Nanobody design against a Salinicoccus YueH family protein

The target is a YueH family protein from Salinicoccus, and the sequence used may be a single domain of it.

Target sequence: MFQTTSSIEGQSMPVFIQEAHSRGTFIISLPDIHFSIEYPQSLTSEEQIETLVLHLFSMMDENQAEAVARDIVHAISRK

Starting nanobody sequence: QVQLVESGGGLVQAGGSLRLSCGASGTTFSIDYTGWYRQASGKQRELVASILNPGRRRYADSVKGRFTISRDNAKNTVYLQMNSLKPEDTAVYYCKALTDVNNTVYEYWGQGTQVTVSS

Backbone model:
């Protein structure tokens, strides 16, 4: 498990990223907004972004959801 | 189990058109993402177009303006309309779906359909 941060409406929020090796998935958590999702590590970066955007839509506007999704996926890619 | 079945591939002359279909069966929950991918012989599989809910679509630069992705919810089918086809569009085309069950995402692939564009 590792963490990064992302900005939502000018506020820095922790993002926790866990690799579930037995399932071959990532688990992504933003506890400050009660968000969690699990998806396959085999997804491309673009698929990960689209998956995250879809699930963040209910919590923020699309532009913010995309920015948060890109922060998460970039953190995974640089690890 | 979700099953994806592609159809609509075949042989077409350069400048022609084809419409690929990706039908989904065996699901009681919505498919939120469908992507069309292609793999030419000896090359890596690449994204061609994707649709995330009816309002969010993406295209590879090489197909923008020529290909259109769309969804028919009544038929649970996603289409790829391919116009102005070029020989470099020759590939096996695959559809891929992502589903969500209780905030866990699963991926499913179709079997692929061959598209051959003759010069």

The site on the target combines a strand region (F35 to P40), a loop (S42 and L43) and a largely acidic helical surface (E46, E47, E50, T51, L54, H55 and E62). Numbering is sequential along each chain and follows no antibody scheme. All structures and binding outcomes here come from a prediction model, and none is measured experimentally.

In the starting design, the binder's CDR3 pairs backbone to backbone with target E38 through N103 and V105, while CDR1 and CDR2 face the helical surface. Binder Y37, in the framework, hydrogen bonds to target E47, and binder K96 forms a salt bridge with it. Each step makes one change to the binder's parent sequence, meaning the best design so far, and is compared with it.

Carrying L98P, the binder is predicted to bind far worse than the parent sequence. Binder L98, in CDR3, packs against target L43, and the proline variant has no reliable modelled pose. Proline shortens the nonpolar side chain and removes a backbone NH, so both the packing and the shape of CDR3 may suffer.

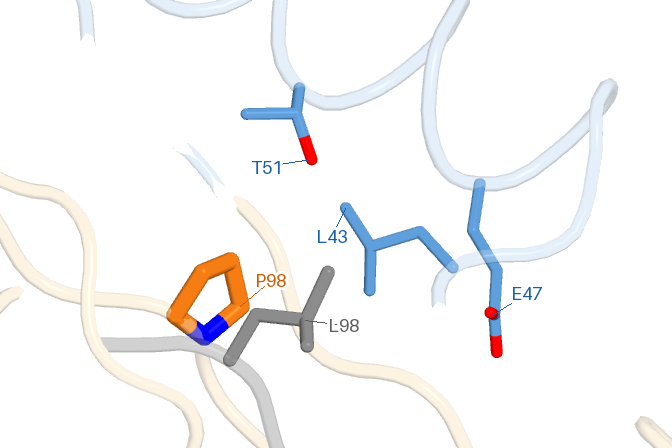
L98P near target L43, E47 and T51, with the old side chain in gray, the new one in orange and target residues in blue. Only one of the repeated predictions is pictured each time, with dashes for its possible hydrogen bonds; the text counts only contacts that most of the models share.

Variant L98E shows a large loss in predicted affinity. Again the model cannot place the binder with confidence. Glutamate puts a charge where leucine met target L43, close to the acidic E47, which suggests that the position needs a nonpolar side chain.

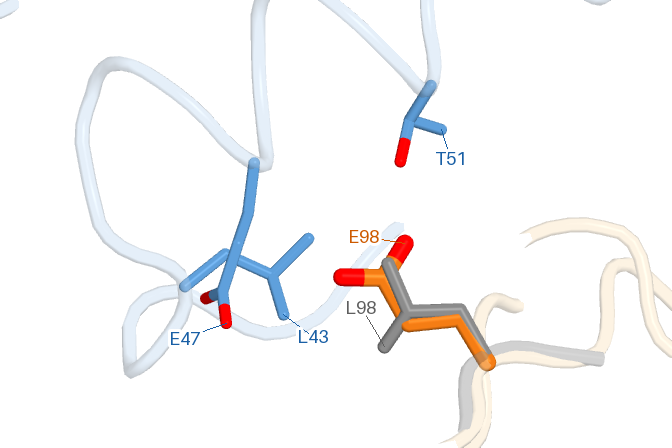
L98E laid onto the earlier design's pose, with target L43, E47 and T51.

With R56K, predicted binding holds about steady. Binder R56, in CDR2, packs on target E50 and V53 and forms salt bridges with E50, E62 and E66. Lysine keeps the charge but makes no consistent target contact, and binder Y33 and L52 lose some packing on the helix. The arginine's network appears to contribute less than its extent suggests.

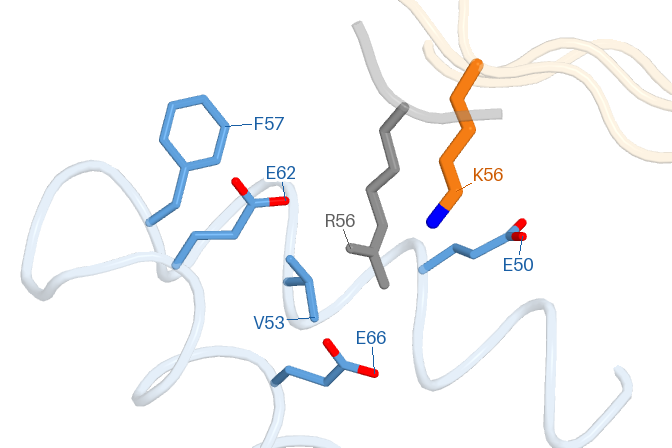
R56K with target E50, V53, E62 and E66.

T104H is predicted to be roughly neutral for affinity. Threonine and histidine at this CDR3 position both rest against target E38, and neighbouring binder N103 adds packing on target I37. The position seems to have room for a ring without profiting from it.

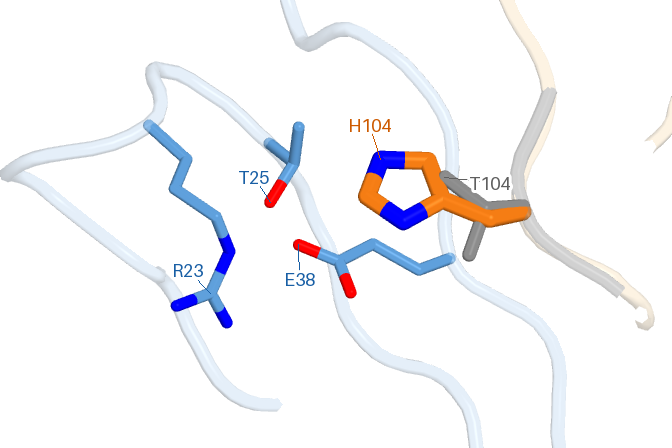
T104H with target R23, T25 and E38.

With E107N, the binder is expected to bind much like the parent sequence. Binder E107, in CDR3, packs on target P40 and L43 and hydrogen bonds to S42, whereas the shorter asparagine only grazes them. The salt bridge from binder R58 to target E46 and the hydrogen bond from binder N103 to the target S36 backbone also drop out. The contacts do not explain why these losses cost so little.

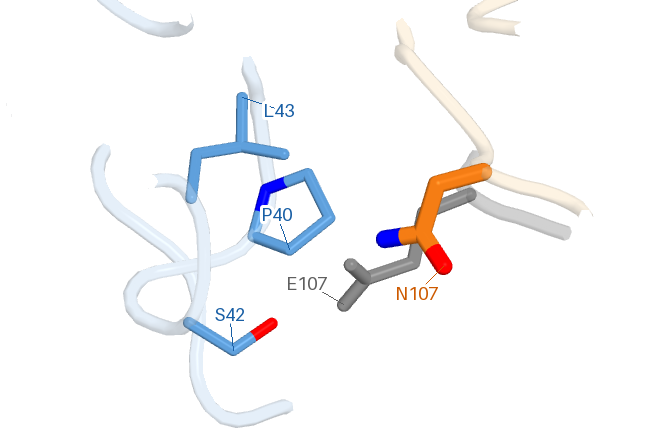
E107N with target P40, S42 and L43.

Variant R56N shows essentially no change in predicted affinity. Asparagine gives up the arginine's salt bridges and only brushes target E62. Binder R58 no longer sits close to the like-charged target R70, which may offset part of the loss. Together with the lysine result, this suggests that position 56 needs neither length nor positive charge.

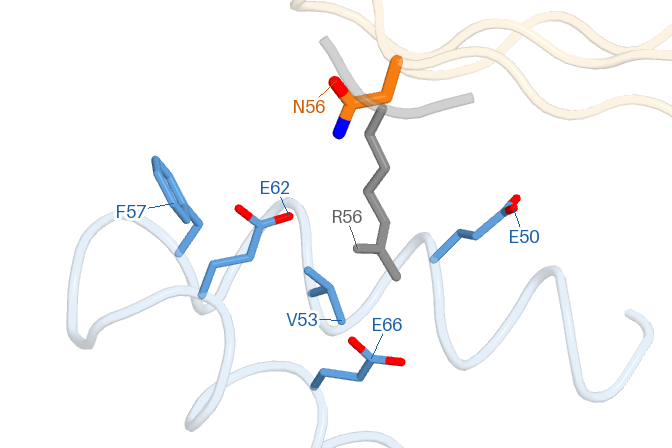
R56N with target E50, V53, E62 and E66.

Predicted binding worsens sharply with L98Y. The leucine's contact with target L43 gives way to a complex with no dependable pose. Tyrosine has ample nonpolar surface, so size and shape probably matter here as well as polarity.

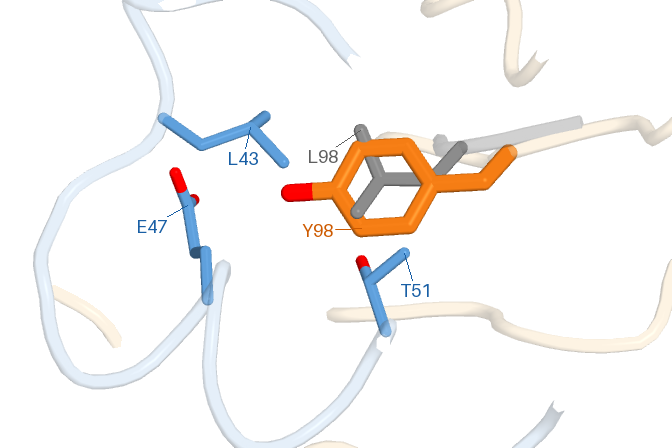
L98Y with target L43, E47 and T51.

E107V is predicted to reduce affinity. Valine still packs on target P40 but loses the contact with L43 and the hydrogen bond to S42. Asparagine also lacked that bond and was tolerated, so the likelier explanation is that a branched, nonpolar side chain suits this spot less well than a polar one.

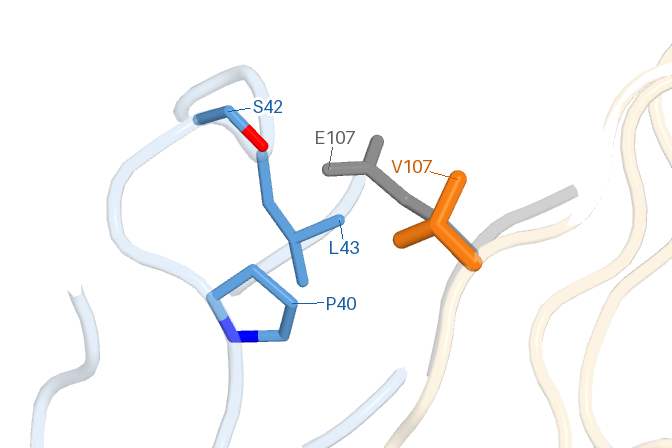
E107V with target P40, S42 and L43.

Carrying D100S, the binder is predicted to bind better than the parent sequence. Binder D100, in CDR3, packs on target H55 and hydrogen bonds to it, and serine keeps only the hydrogen bond. No new contact accounts for the gain, but a small neutral partner for H55 may be preferable to a carboxylate facing an acidic target. D100S enters the parent sequence.

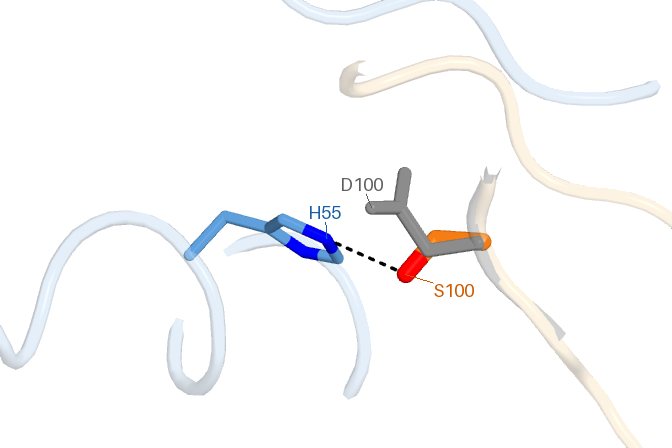
D100S with target H55.

Variant D32S leaves computed affinity about where it was. Aspartate and serine at this CDR1 position both lie against target L54. Elsewhere, binder V105 gains packing on target T51, while binder T104 and E107 lose theirs on target E38 and P40. Removing the charge is apparently not enough to help, perhaps because serine offers the leucine little nonpolar surface.

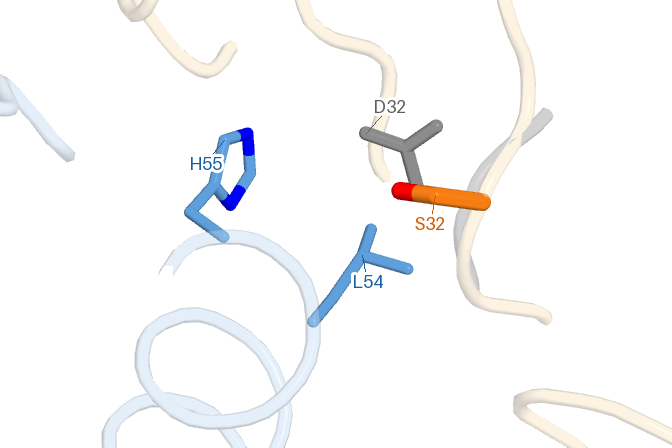
D32S with target L54 and H55.

Predicted binding improves with D32I. Isoleucine packs on target L54 as aspartate did, but now the pairing is between hydrocarbon side chains. Given the neutral serine result, this nonpolar match is the probable source of the gain. Binder N103 also gains packing on target I37, although binder Y33 and R56 lose contact with target E50 and binder E107 lies near the like-charged target E47. The parent sequence becomes D32I/D100S.

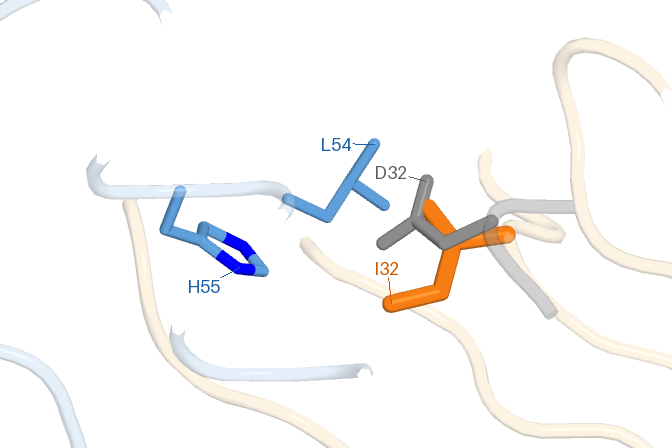
D32I with target L54 and H55.

N103L is predicted to lower affinity. Binder N103, in CDR3, hydrogen bonds to the backbone of target S36, packs on I37 and pairs through its own backbone with E38. Leucine keeps the pairing and the I37 contact and also reaches target H55, but its side chain cannot hydrogen bond to S36. The extra packing does not seem to replace that polar link to the strand.

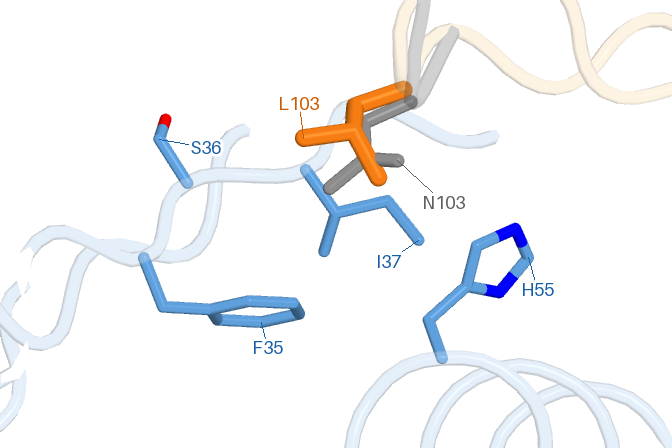
N103L with target F35, S36, I37 and H55.

Carrying L98Y on the D32I/D100S background, the binder is predicted to bind far worse than the parent sequence. This time contacts can be read: tyrosine packs on target L43, as leucine does, and adds packing and a hydrogen bond with target E47. Binder Y33 also gains a hydrogen bond to E47, but binder V105 loses its packing on target I37. The larger ring may disturb how CDR3 sits on the strand, a cost that the added contacts fail to repay.

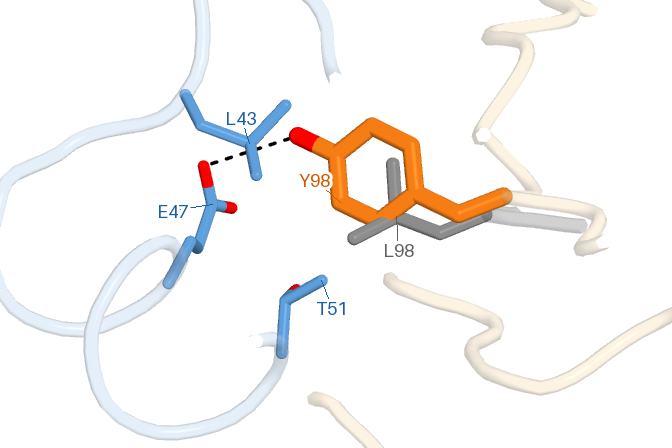
L98Y with target L43, E47 and T51.

Variant R58Q shows a loss in predicted affinity. In the parent sequence, binder R58 in CDR2 packs on target E46 and forms salt bridges with E46 and E50. Glutamine makes only a hydrogen bond to E50. Unlike position 56, this position appears to depend on a long, positively charged side chain to complement the acidic helix.

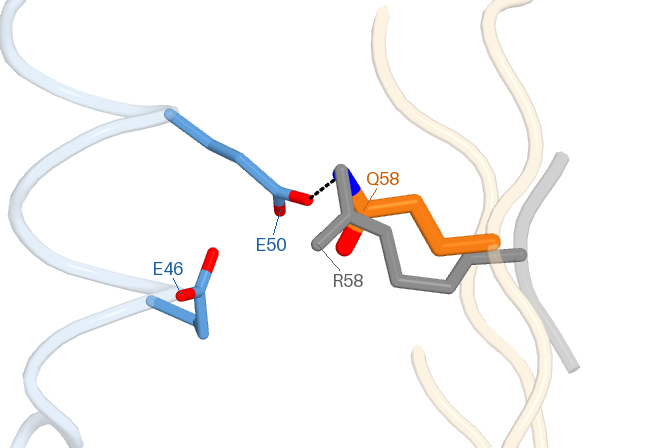
R58Q with target E46 and E50.

With S100P, predicted binding worsens greatly. Proline cannot make the serine's hydrogen bond to target H55 and hardly contacts it. The effect spreads along CDR3, where binder N103 loses its links to target S36 and I37, and binder V105 its packing on target P40. Aspartate and serine both bond to H55, so the loss plausibly reflects the missing bond together with a constrained loop backbone.

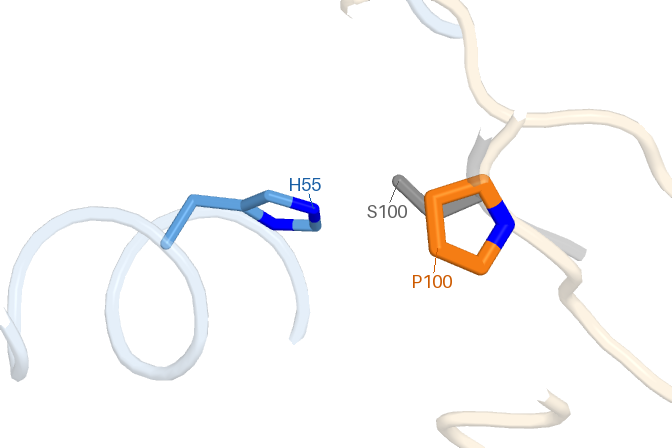
S100P with target H55.

L52N is predicted to enhance affinity. In the parent sequence, binder L52 in CDR2 packs against target E50. Asparagine hydrogen bonds to that glutamate and also packs on target L54, while binder Y33 regains contact with E50 and binder P54 comes to rest on target L54. A small amide probably suits the carboxylate better than leucine does and may let CDR2 settle closer to the helix. The parent sequence becomes D32I/L52N/D100S.

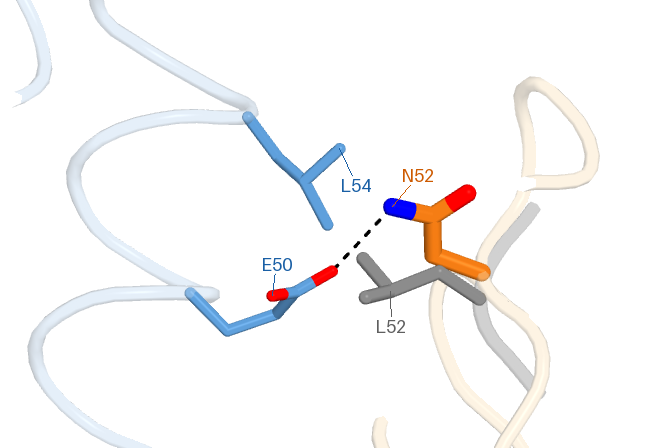
L52N with target E50 and L54.

Carrying N103I, the binder is expected to bind worse than the parent sequence. Isoleucine keeps the backbone pairing with target E38, but it merely packs on S36 in place of the hydrogen bond and loses the I37 contact. Leucine and isoleucine both do worse than asparagine, which points to a preference for a polar side chain able to bond to the target backbone.

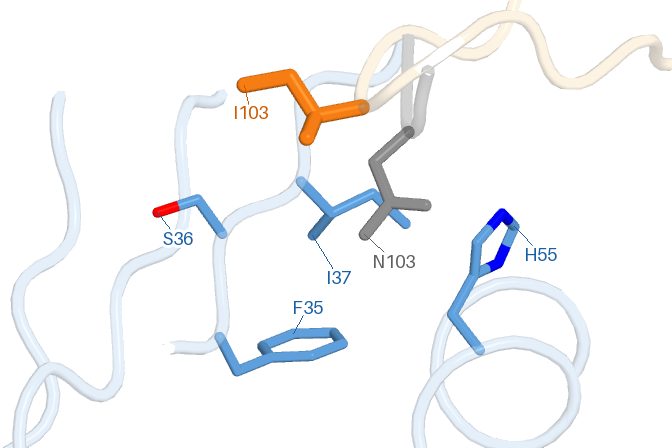
N103I with target F35, S36, I37 and H55.

The best design overall is D32I/L52N/D100S. It is predicted to bind far better than the starting design, and its interface is modelled with confidence.

Final nanobody sequence: QVQLVESGGGLVQAGGSLRLSCGASGTTFSIIYTGWYRQASGKQRELVASINNPGRRRYADSVKGRFTISRDNAKNTVYLQMNSLKPEDTAVYYCKALTSVNNTVYEYWGQGTQVTVSS

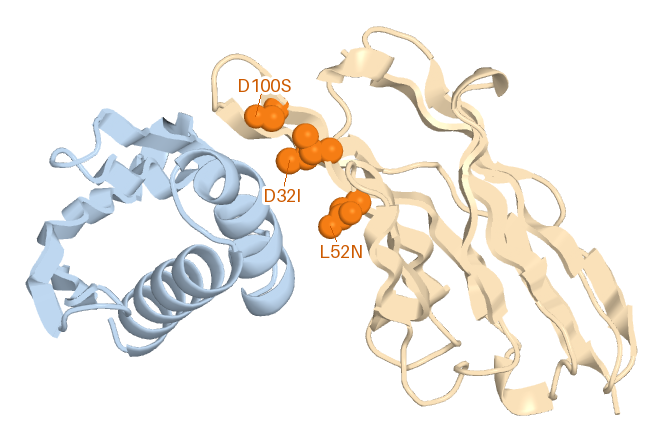
The whole final complex, with the target in pale blue, the binder in pale orange and the side chains that differ from the start as orange spheres.

The predictions favor a binder whose CDR3 lies along the target strand, with N103 and V105 paired to the backbone of target E38 and V105 packed among target I37, Y39, P40 and T51. Within that loop they favor leucine at 98 against target L43, a small neutral hydrogen-bonding residue such as serine at 100 for target H55, and asparagine at 103 for the target S36 backbone. On the helix, they favor a nonpolar side chain such as isoleucine at binder position 32 against target L54, with asparagine at 52 and arginine at 58 facing target E50. Binder Y37 and K96 engage target E47 in both the starting and final models, although neither they nor V105 are varied here.

Binder positions 56 and 104 accept the substitutions tried, and 107 accepts another polar residue. The predictions disfavor proline at 98 or 100, glutamate or tyrosine at 98, aliphatic side chains at 103, valine at 107 and the exchange of arginine for neutral glutamine at 58.